# Fitting a helical minibinder to an HxlR-type helix-turn-helix protein

This site on the target, an HTH hxlR-type domain-containing protein, mixes hydrophobic side chains with charged and hydrogen-bonding groups. A binder must cover the greasy parts while compensating the polar ones for the water they lose.

Target sequence: MTENECQVGHKQEIMAVHDAMDVLNGKWKVSIISSICYYNKRRFSDILNDVHGISNKMLSKELKELETNKLINRTVLDTQPISVQYQLTEYGLTLKTIINNLAEWGKAHRKVIIGK

Starting 65-residue minibinder: SIEEVKELLKIYKTAPKSEKKDILYEMIDLLAYIMYNADDDEDEDEIDYLMDVLDKAYDELRAAQ

Computed backbone of the complex, before any changes:
């Protein structure tokens, strides 16, 4: 292994993390994705209930961005009245391992902070 | 449509407590559909008003639990 390859490898990993955060960044996106990931299919109102504190307007904005990034699909349901259902794409489902690891880290972190 | 949300809101106001949650979720889902399809300037003020109304109604239902 050359010094050049070691240095390039480290820079590549840091840049890859930055690239991932460009897609997942913000207060809400990871929480929204986890709602859809764990329940498979969610209506807008279901996600609104799952992600505490988000407004209707912010959720609409965040869902449009996730769709633009090809992480979720939007389906209009033939209900009365009309409703909208969201589901992870096949590409979006590749995030499931990351979501699970974040959940496990979050549980462990909570124990550290509470002192238990 | 916006008119459908307003009609549901009238029904919501007089609905039994047991039905209010389902009607509210129907309005929220319908307004989300309308927001997605709206042009930037089309009905913006009315949509913003209805979002505020539904957000407040949602908070009130949670507080009543």
């Amino acid at each position: 292994m050359t010094e050049n390859e070691c240095q390039v490898g480290h820079k590549q990993e840091i840049m890859a993390v930055h690239d991932a955060m460009d897609v997942l960044n913000g207060k809400w996106k990871v929480s929204i994705i986890s709602s859809i990931c764990y329940y498979n299919k969610r209506r807008f109102s279901d996600i609104l209930n799952d992600v505490h504190g988000i407004s209707n307007k912010m959720l609409s904005k965040e869902l449009k961005e996730l769709e633009t990034n090809k992480l979720i699909n939007r389906t209009v349901l033939d209900t009365q009245p009309i409703s909208v259902q969201y589901q992870l794409t096949e590409y979006g489902l590749t995030l499931k391992t990351i979501i699970n690891n974040l959940a496990e880290w979050g549980k462990a972190h909570r124990k550290v902070i509470i002192g238990k | 449509s916006i008119e459908e949300v307003k009609e549901l809101l009238k029904i919501y106001k007089t609905a039994p407590k047991s039905e209010k949650k389902d009607i509210l979720y129907e309005m929220i889902d319908l307004l989300a559909y309308i927001m997605y399809n709206a042009d930037d300037d089309e009905d913006e003020d009315e949509i913003d008003y209805l979002m505020d109304v539904l957000d407040k109604a949602y908070d009130e239902l949670r507080a009543a639990q």

The binder's second helix runs across target Phe44 and Ser45 and also reaches the loop around target Pro81. Its third helix meets target Asn49, Asn56 and Lys57. Every structure and outcome here is a model's prediction, not a laboratory measurement. Each variant is built on, and compared with, the best so far, called the working design.

## Methionine 35 to aspartate

Changing methionine 35 to aspartate raises predicted affinity. In the second helix, methionine simply rests against target Ser60. Aspartate hydrogen-bonds to that serine and forms a salt bridge with target Lys64, probably a better match for this polar patch. The mutation joins the working design.

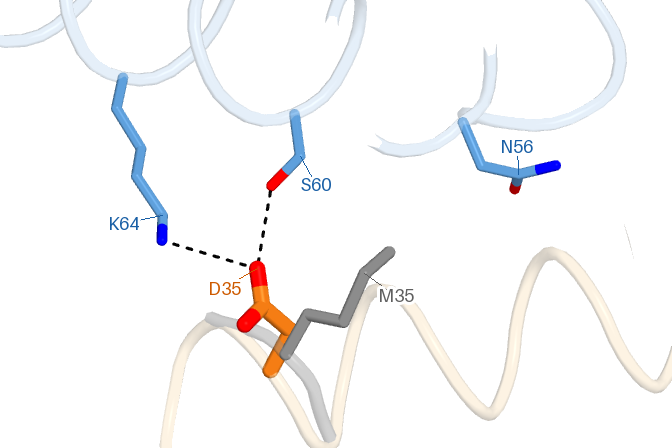
Methionine 35 to aspartate near target Ser60 and Lys64, with the old side chain gray, the new one orange and target residues blue. The close-ups each come from a single predicted structure, whose polar contacts are dashed; the text goes by what most predictions agree on, which may be fewer bonds.

## Tyrosine 36 to tryptophan

Mutating tyrosine 36 to tryptophan leaves computed binding about level. Tyrosine lies against target Lys64, Glu67 and Arg74 and hydrogen-bonds to Glu67. Tryptophan loses that bond but additionally reaches target Leu63 and Tyr86, so the effects may cancel. Tyrosine stays.

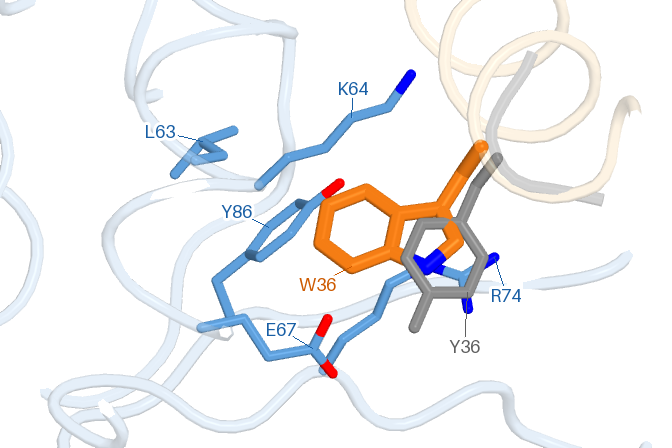
Tyrosine 36 to tryptophan among target Leu63, Lys64, Glu67, Arg74 and Tyr86.

## Isoleucine 28 to serine and alanine 32 to phenylalanine

With isoleucine 28 to serine and alanine 32 to phenylalanine, predicted affinity hardly moves. Binder Ser28 still touches target Phe44, but trades contact with Ser45 and Leu48 for a hydrogen bond to Asn56. One turn along, binder Phe32 extends beyond target Phe44 to Ser60, Val84 and Tyr86. One mutation could be offsetting the other, and neither is kept.

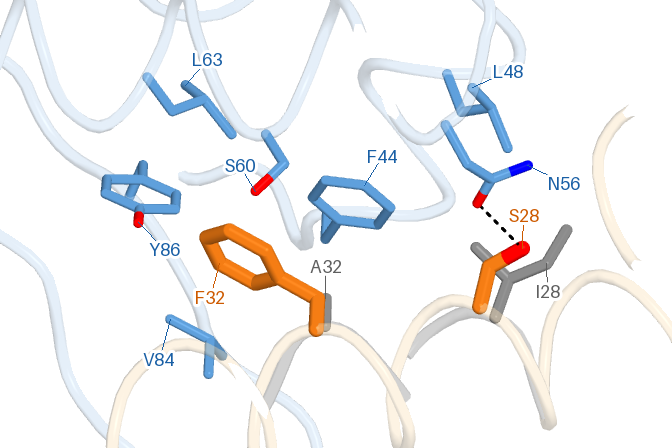
Isoleucine 28 to serine and alanine 32 to phenylalanine near target Phe44, Asn56 and Tyr86.

## Aspartate 35 to lysine

Switching aspartate 35 to lysine makes the design less likely to bind, by the model. The hydrogen bond and salt bridge disappear, and lysine only grazes target Ser60. Since aspartate also beats methionine, negative charge near target Lys64 seems to be what counts, and aspartate remains.

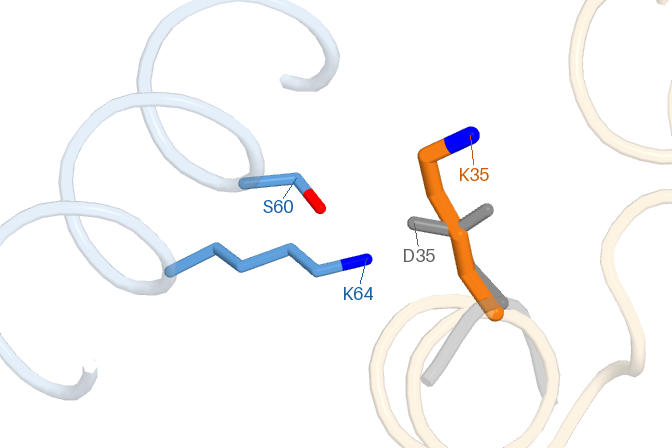
Aspartate 35 to lysine beside target Ser60 and Lys64.

## Isoleucine 28 to lysine

Isoleucine 28 to lysine sends computed binding sharply down and is dropped. Isoleucine nestles against target Phe44, Ser45 and Leu48, whereas the model cannot place the lysine variant reliably. Burying a charge against hydrophobic groups may be the cost, but no dependable contacts confirm this.

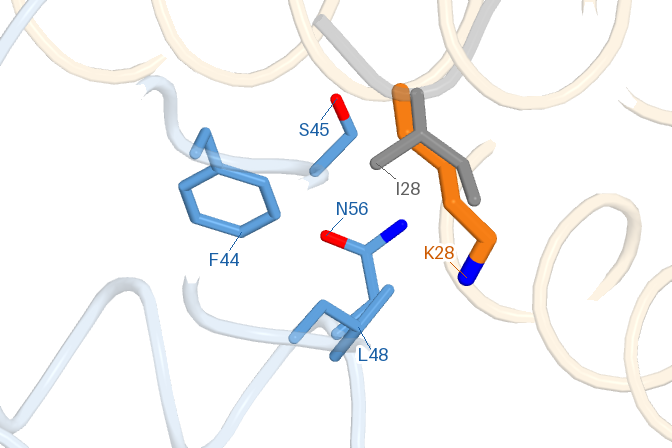
Isoleucine 28 to lysine with target Phe44, Ser45 and Leu48.

## Tyrosine 36 to aspartate

After tyrosine 36 to aspartate, predicted affinity is lower. Aspartate gains a salt bridge to target Arg74, but puts negative charge near target Glu67, formerly a hydrogen-bond partner. Repulsion and lost ring packing probably outweigh the new bridge, and tyrosine is retained.

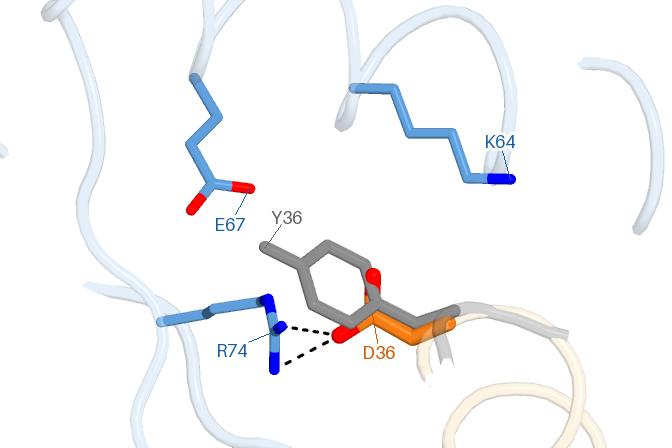
Tyrosine 36 to aspartate near target Lys64, Glu67 and Arg74.

## Methionine 51 to aspartate

Changing methionine 51 to aspartate decreases predicted affinity. From the third helix, methionine lies along target Asn56 and Lys57, which the shorter aspartate scarcely reaches. A nearby lysine apparently does little for an acid that cannot engage it. Methionine stays.

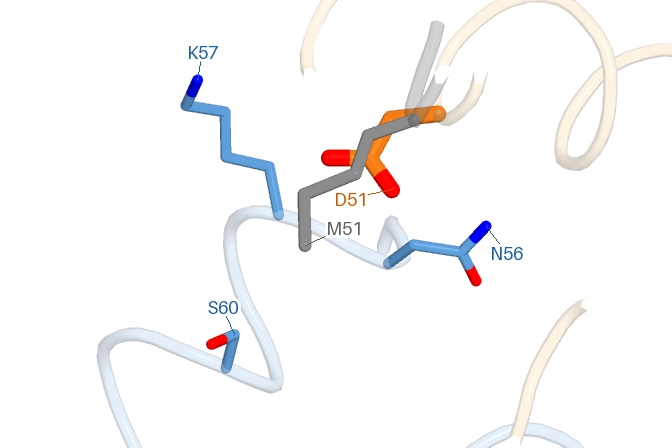
Methionine 51 to aspartate beside target Asn56 and Lys57.

## Tyrosine 25 to aspartate

With tyrosine 25 to aspartate, computed binding goes up. This second-helix position still touches target Ser45 but loses its hydrogen bond to Asn49, so the contacts do not explain the gain. Longer-range attraction to target Arg43 is one possibility. The mutation is carried forward.

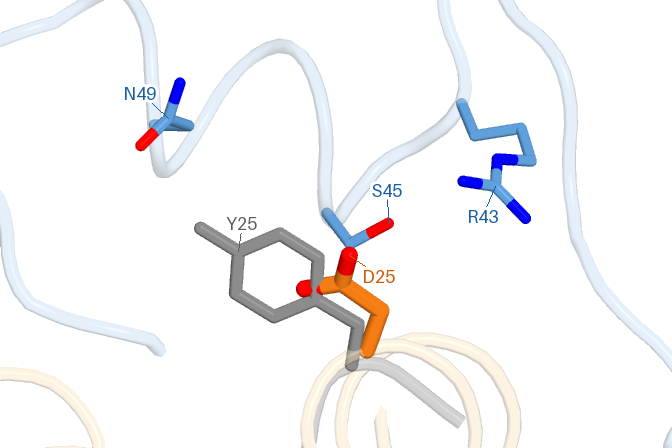
Tyrosine 25 to aspartate near target Arg43, Ser45 and Asn49.

## Isoleucine 28 to glutamine and tyrosine 58 to arginine

Together, isoleucine 28 to glutamine and tyrosine 58 to arginine increase predicted affinity. Glutamine gives up target Phe44 and Ser45, keeps Leu48 and hydrogen-bonds to Asn56. In the third helix, arginine exchanges tyrosine's contacts with target Asn49 for packing against Leu48 and a hydrogen bond to the Ile54 backbone. Binder Asp25 now bonds to target Asn49.

The richer polar network plausibly helps, though neither mutation can be credited alone. Both enter the working design.

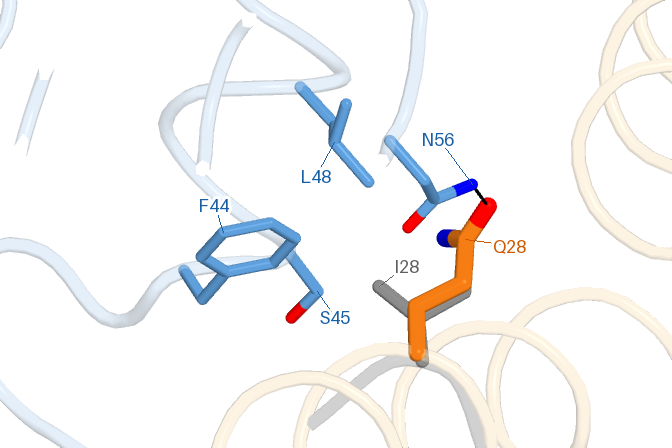
Isoleucine 28 to glutamine among target Phe44, Leu48 and Asn56.

## Aspartate 55 to glutamine

Mutating aspartate 55 to glutamine lowers computed binding. This third-helix aspartate hydrogen-bonds to both the backbone and side chain of target Asn56, while glutamine keeps only the backbone bond. Other contacts come and go, but losing the double grip is a reasonable explanation. Aspartate is kept.

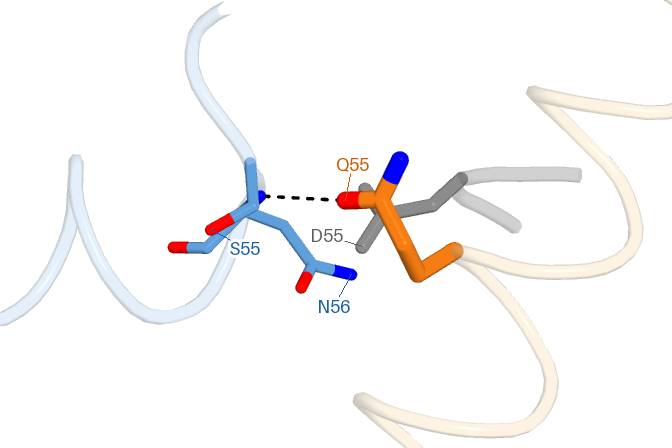
Aspartate 55 to glutamine beside target Ser55 and Asn56.

## Aspartate 29 to asparagine

The aspartate 29 to asparagine variant is less likely to bind, by the model, and is set aside. Asparagine preserves the hydrogen bonds to target Ser45 and adds others to Ser83 and the Phe44 backbone, yet loses contact with Arg43. Negative charge beside that arginine may matter more than extra hydrogen bonds.

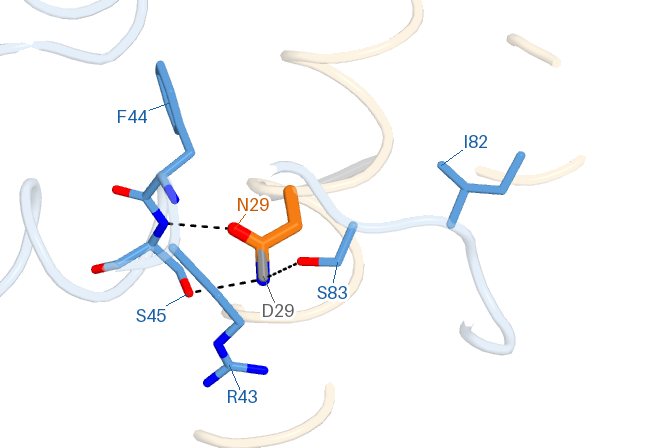
Aspartate 29 to asparagine among target Arg43, Phe44, Ser45 and Ser83.

## Leucine 30 to glycine and tyrosine 36 to asparagine

Combining leucine 30 to glycine with tyrosine 36 to asparagine makes predicted affinity much lower. Glycine loses leucine's contact with target Pro81 and may loosen the helix. Asparagine keeps target Arg74 and bonds to Tyr86, but no longer engages Lys64 or Glu67. Either mutation could be responsible, and both are discarded.

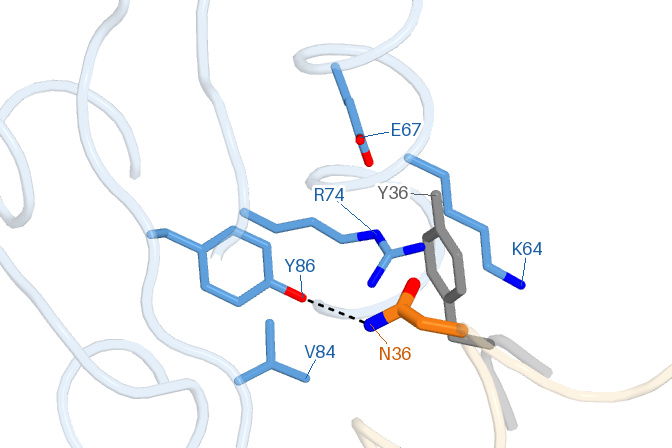
Tyrosine 36 to asparagine near target Lys64, Glu67, Arg74 and Tyr86.

## Aspartate 29 to methionine and aspartate 48 to glutamate

Pairing aspartate 29 to methionine with aspartate 48 to glutamate greatly decreases predicted affinity. Methionine still touches target Arg43 and Ser83 but lacks the charge and the hydrogen bonds to Ser45. In the third helix, glutamate retains the salt bridge to target Lys57, though not the packing. Methionine seems the likelier cause, but the effects cannot be separated, and neither mutation is kept.

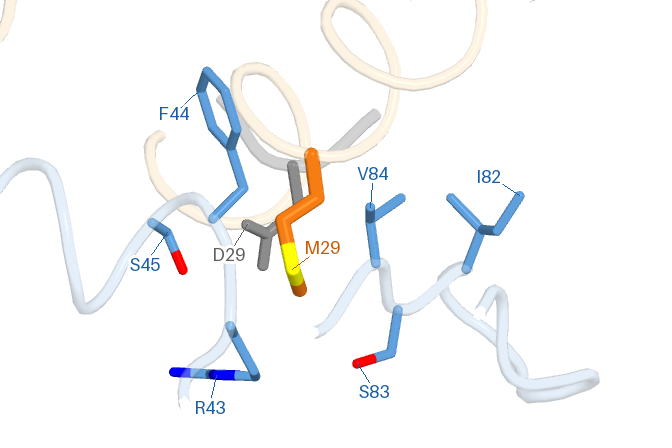
Aspartate 29 to methionine among target Arg43, Ser45 and Ser83.

## Tyrosine 36 to glutamine

With tyrosine 36 to glutamine, computed binding falls steeply. Glutamine touches only target Lys64, losing the packing against Arg74 and the bond to Glu67. Because tryptophan is tolerated without that bond, a broad aromatic surface looks like the important feature. Tyrosine remains.

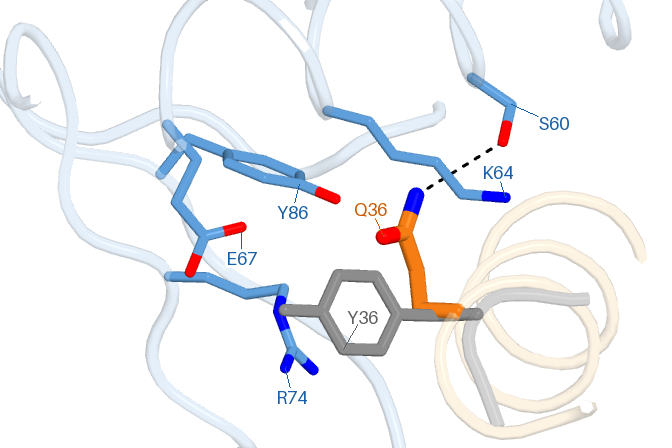
Tyrosine 36 to glutamine near target Lys64, Glu67 and Arg74.

## Glutamate 26 to arginine

Glutamate 26 to arginine leaves predicted affinity essentially unchanged. Either side chain leans from the second helix onto target Pro81, suggesting that the sign of the charge matters little here. The working design keeps glutamate.

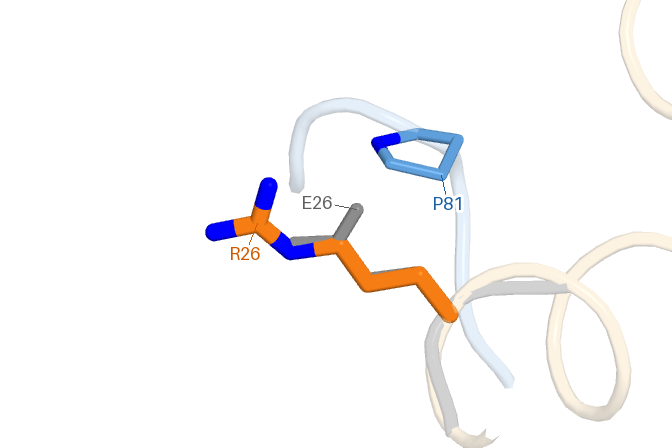
Glutamate 26 to arginine beside target Pro81.

## Lysine 21 to glutamate and tyrosine 33 to phenylalanine

The variant with lysine 21 to glutamate and tyrosine 33 to phenylalanine is far less likely to bind, by the model. Both lie in the second helix. Lysine only brushes target Asn49, and glutamate finds no lasting partner, while phenylalanine keeps tyrosine's contacts with target Val76, Ile82 and Val84. These local changes do not explain the drop, although elsewhere binder Gln28 loses its bond to target Asn56. Both mutations are rejected.

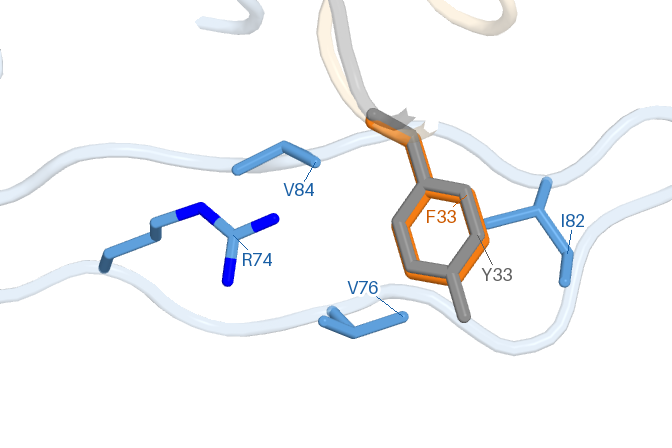
Tyrosine 33 to phenylalanine among target Val76, Ile82 and Val84.

## Alanine 32 to aspartate and arginine 62 to lysine

With alanine 32 to aspartate and arginine 62 to lysine, computed binding goes down. Aspartate gains a hydrogen bond to target Tyr86 but presses a charge against Phe44, where alanine sits. Near the end of the third helix, lysine loses arginine's bond to the target Asn49 backbone and its contact with His52. Either change could be costly, and neither is adopted.

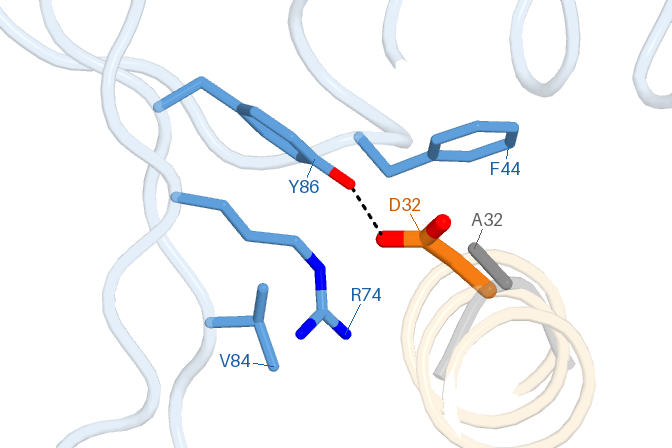
Alanine 32 to aspartate near target Phe44 and Tyr86.

## The final design and what this target wants

The best design overall carries tyrosine 25 to aspartate, isoleucine 28 to glutamine, methionine 35 to aspartate and tyrosine 58 to arginine. Its predicted affinity is far higher than the starting design's, and its interface is modelled with confidence.

Final sequence: SIEEVKELLKIYKTAPKSEKKDILDEMQDLLAYIDYNADDDEDEDEIDYLMDVLDKARDELRAAQ

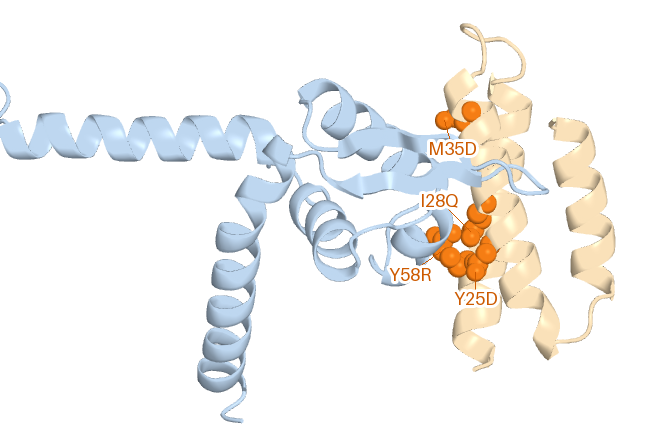
The final complex, with the target pale blue, the binder pale orange and side chains that differ from the start as orange spheres.

The predictions favor aspartates at binder position 29, beside target Arg43 and Ser45; at 35, facing target Ser60 and Lys64; at 55, gripping target Asn56; and, for less clear reasons, at 25. Binder Gln28 and Arg58 are favored as a pair around target Leu48. For packing, the model prefers a large aromatic at binder position 36 and methionine over aspartate at 51, while binder Leu30, Ala32 and Tyr33 cover hydrophobic surface but are never varied alone.

The predictions argue against lysine at binder positions 28 and 35, neutral replacements at 29 and 55, and smaller polar side chains at 36.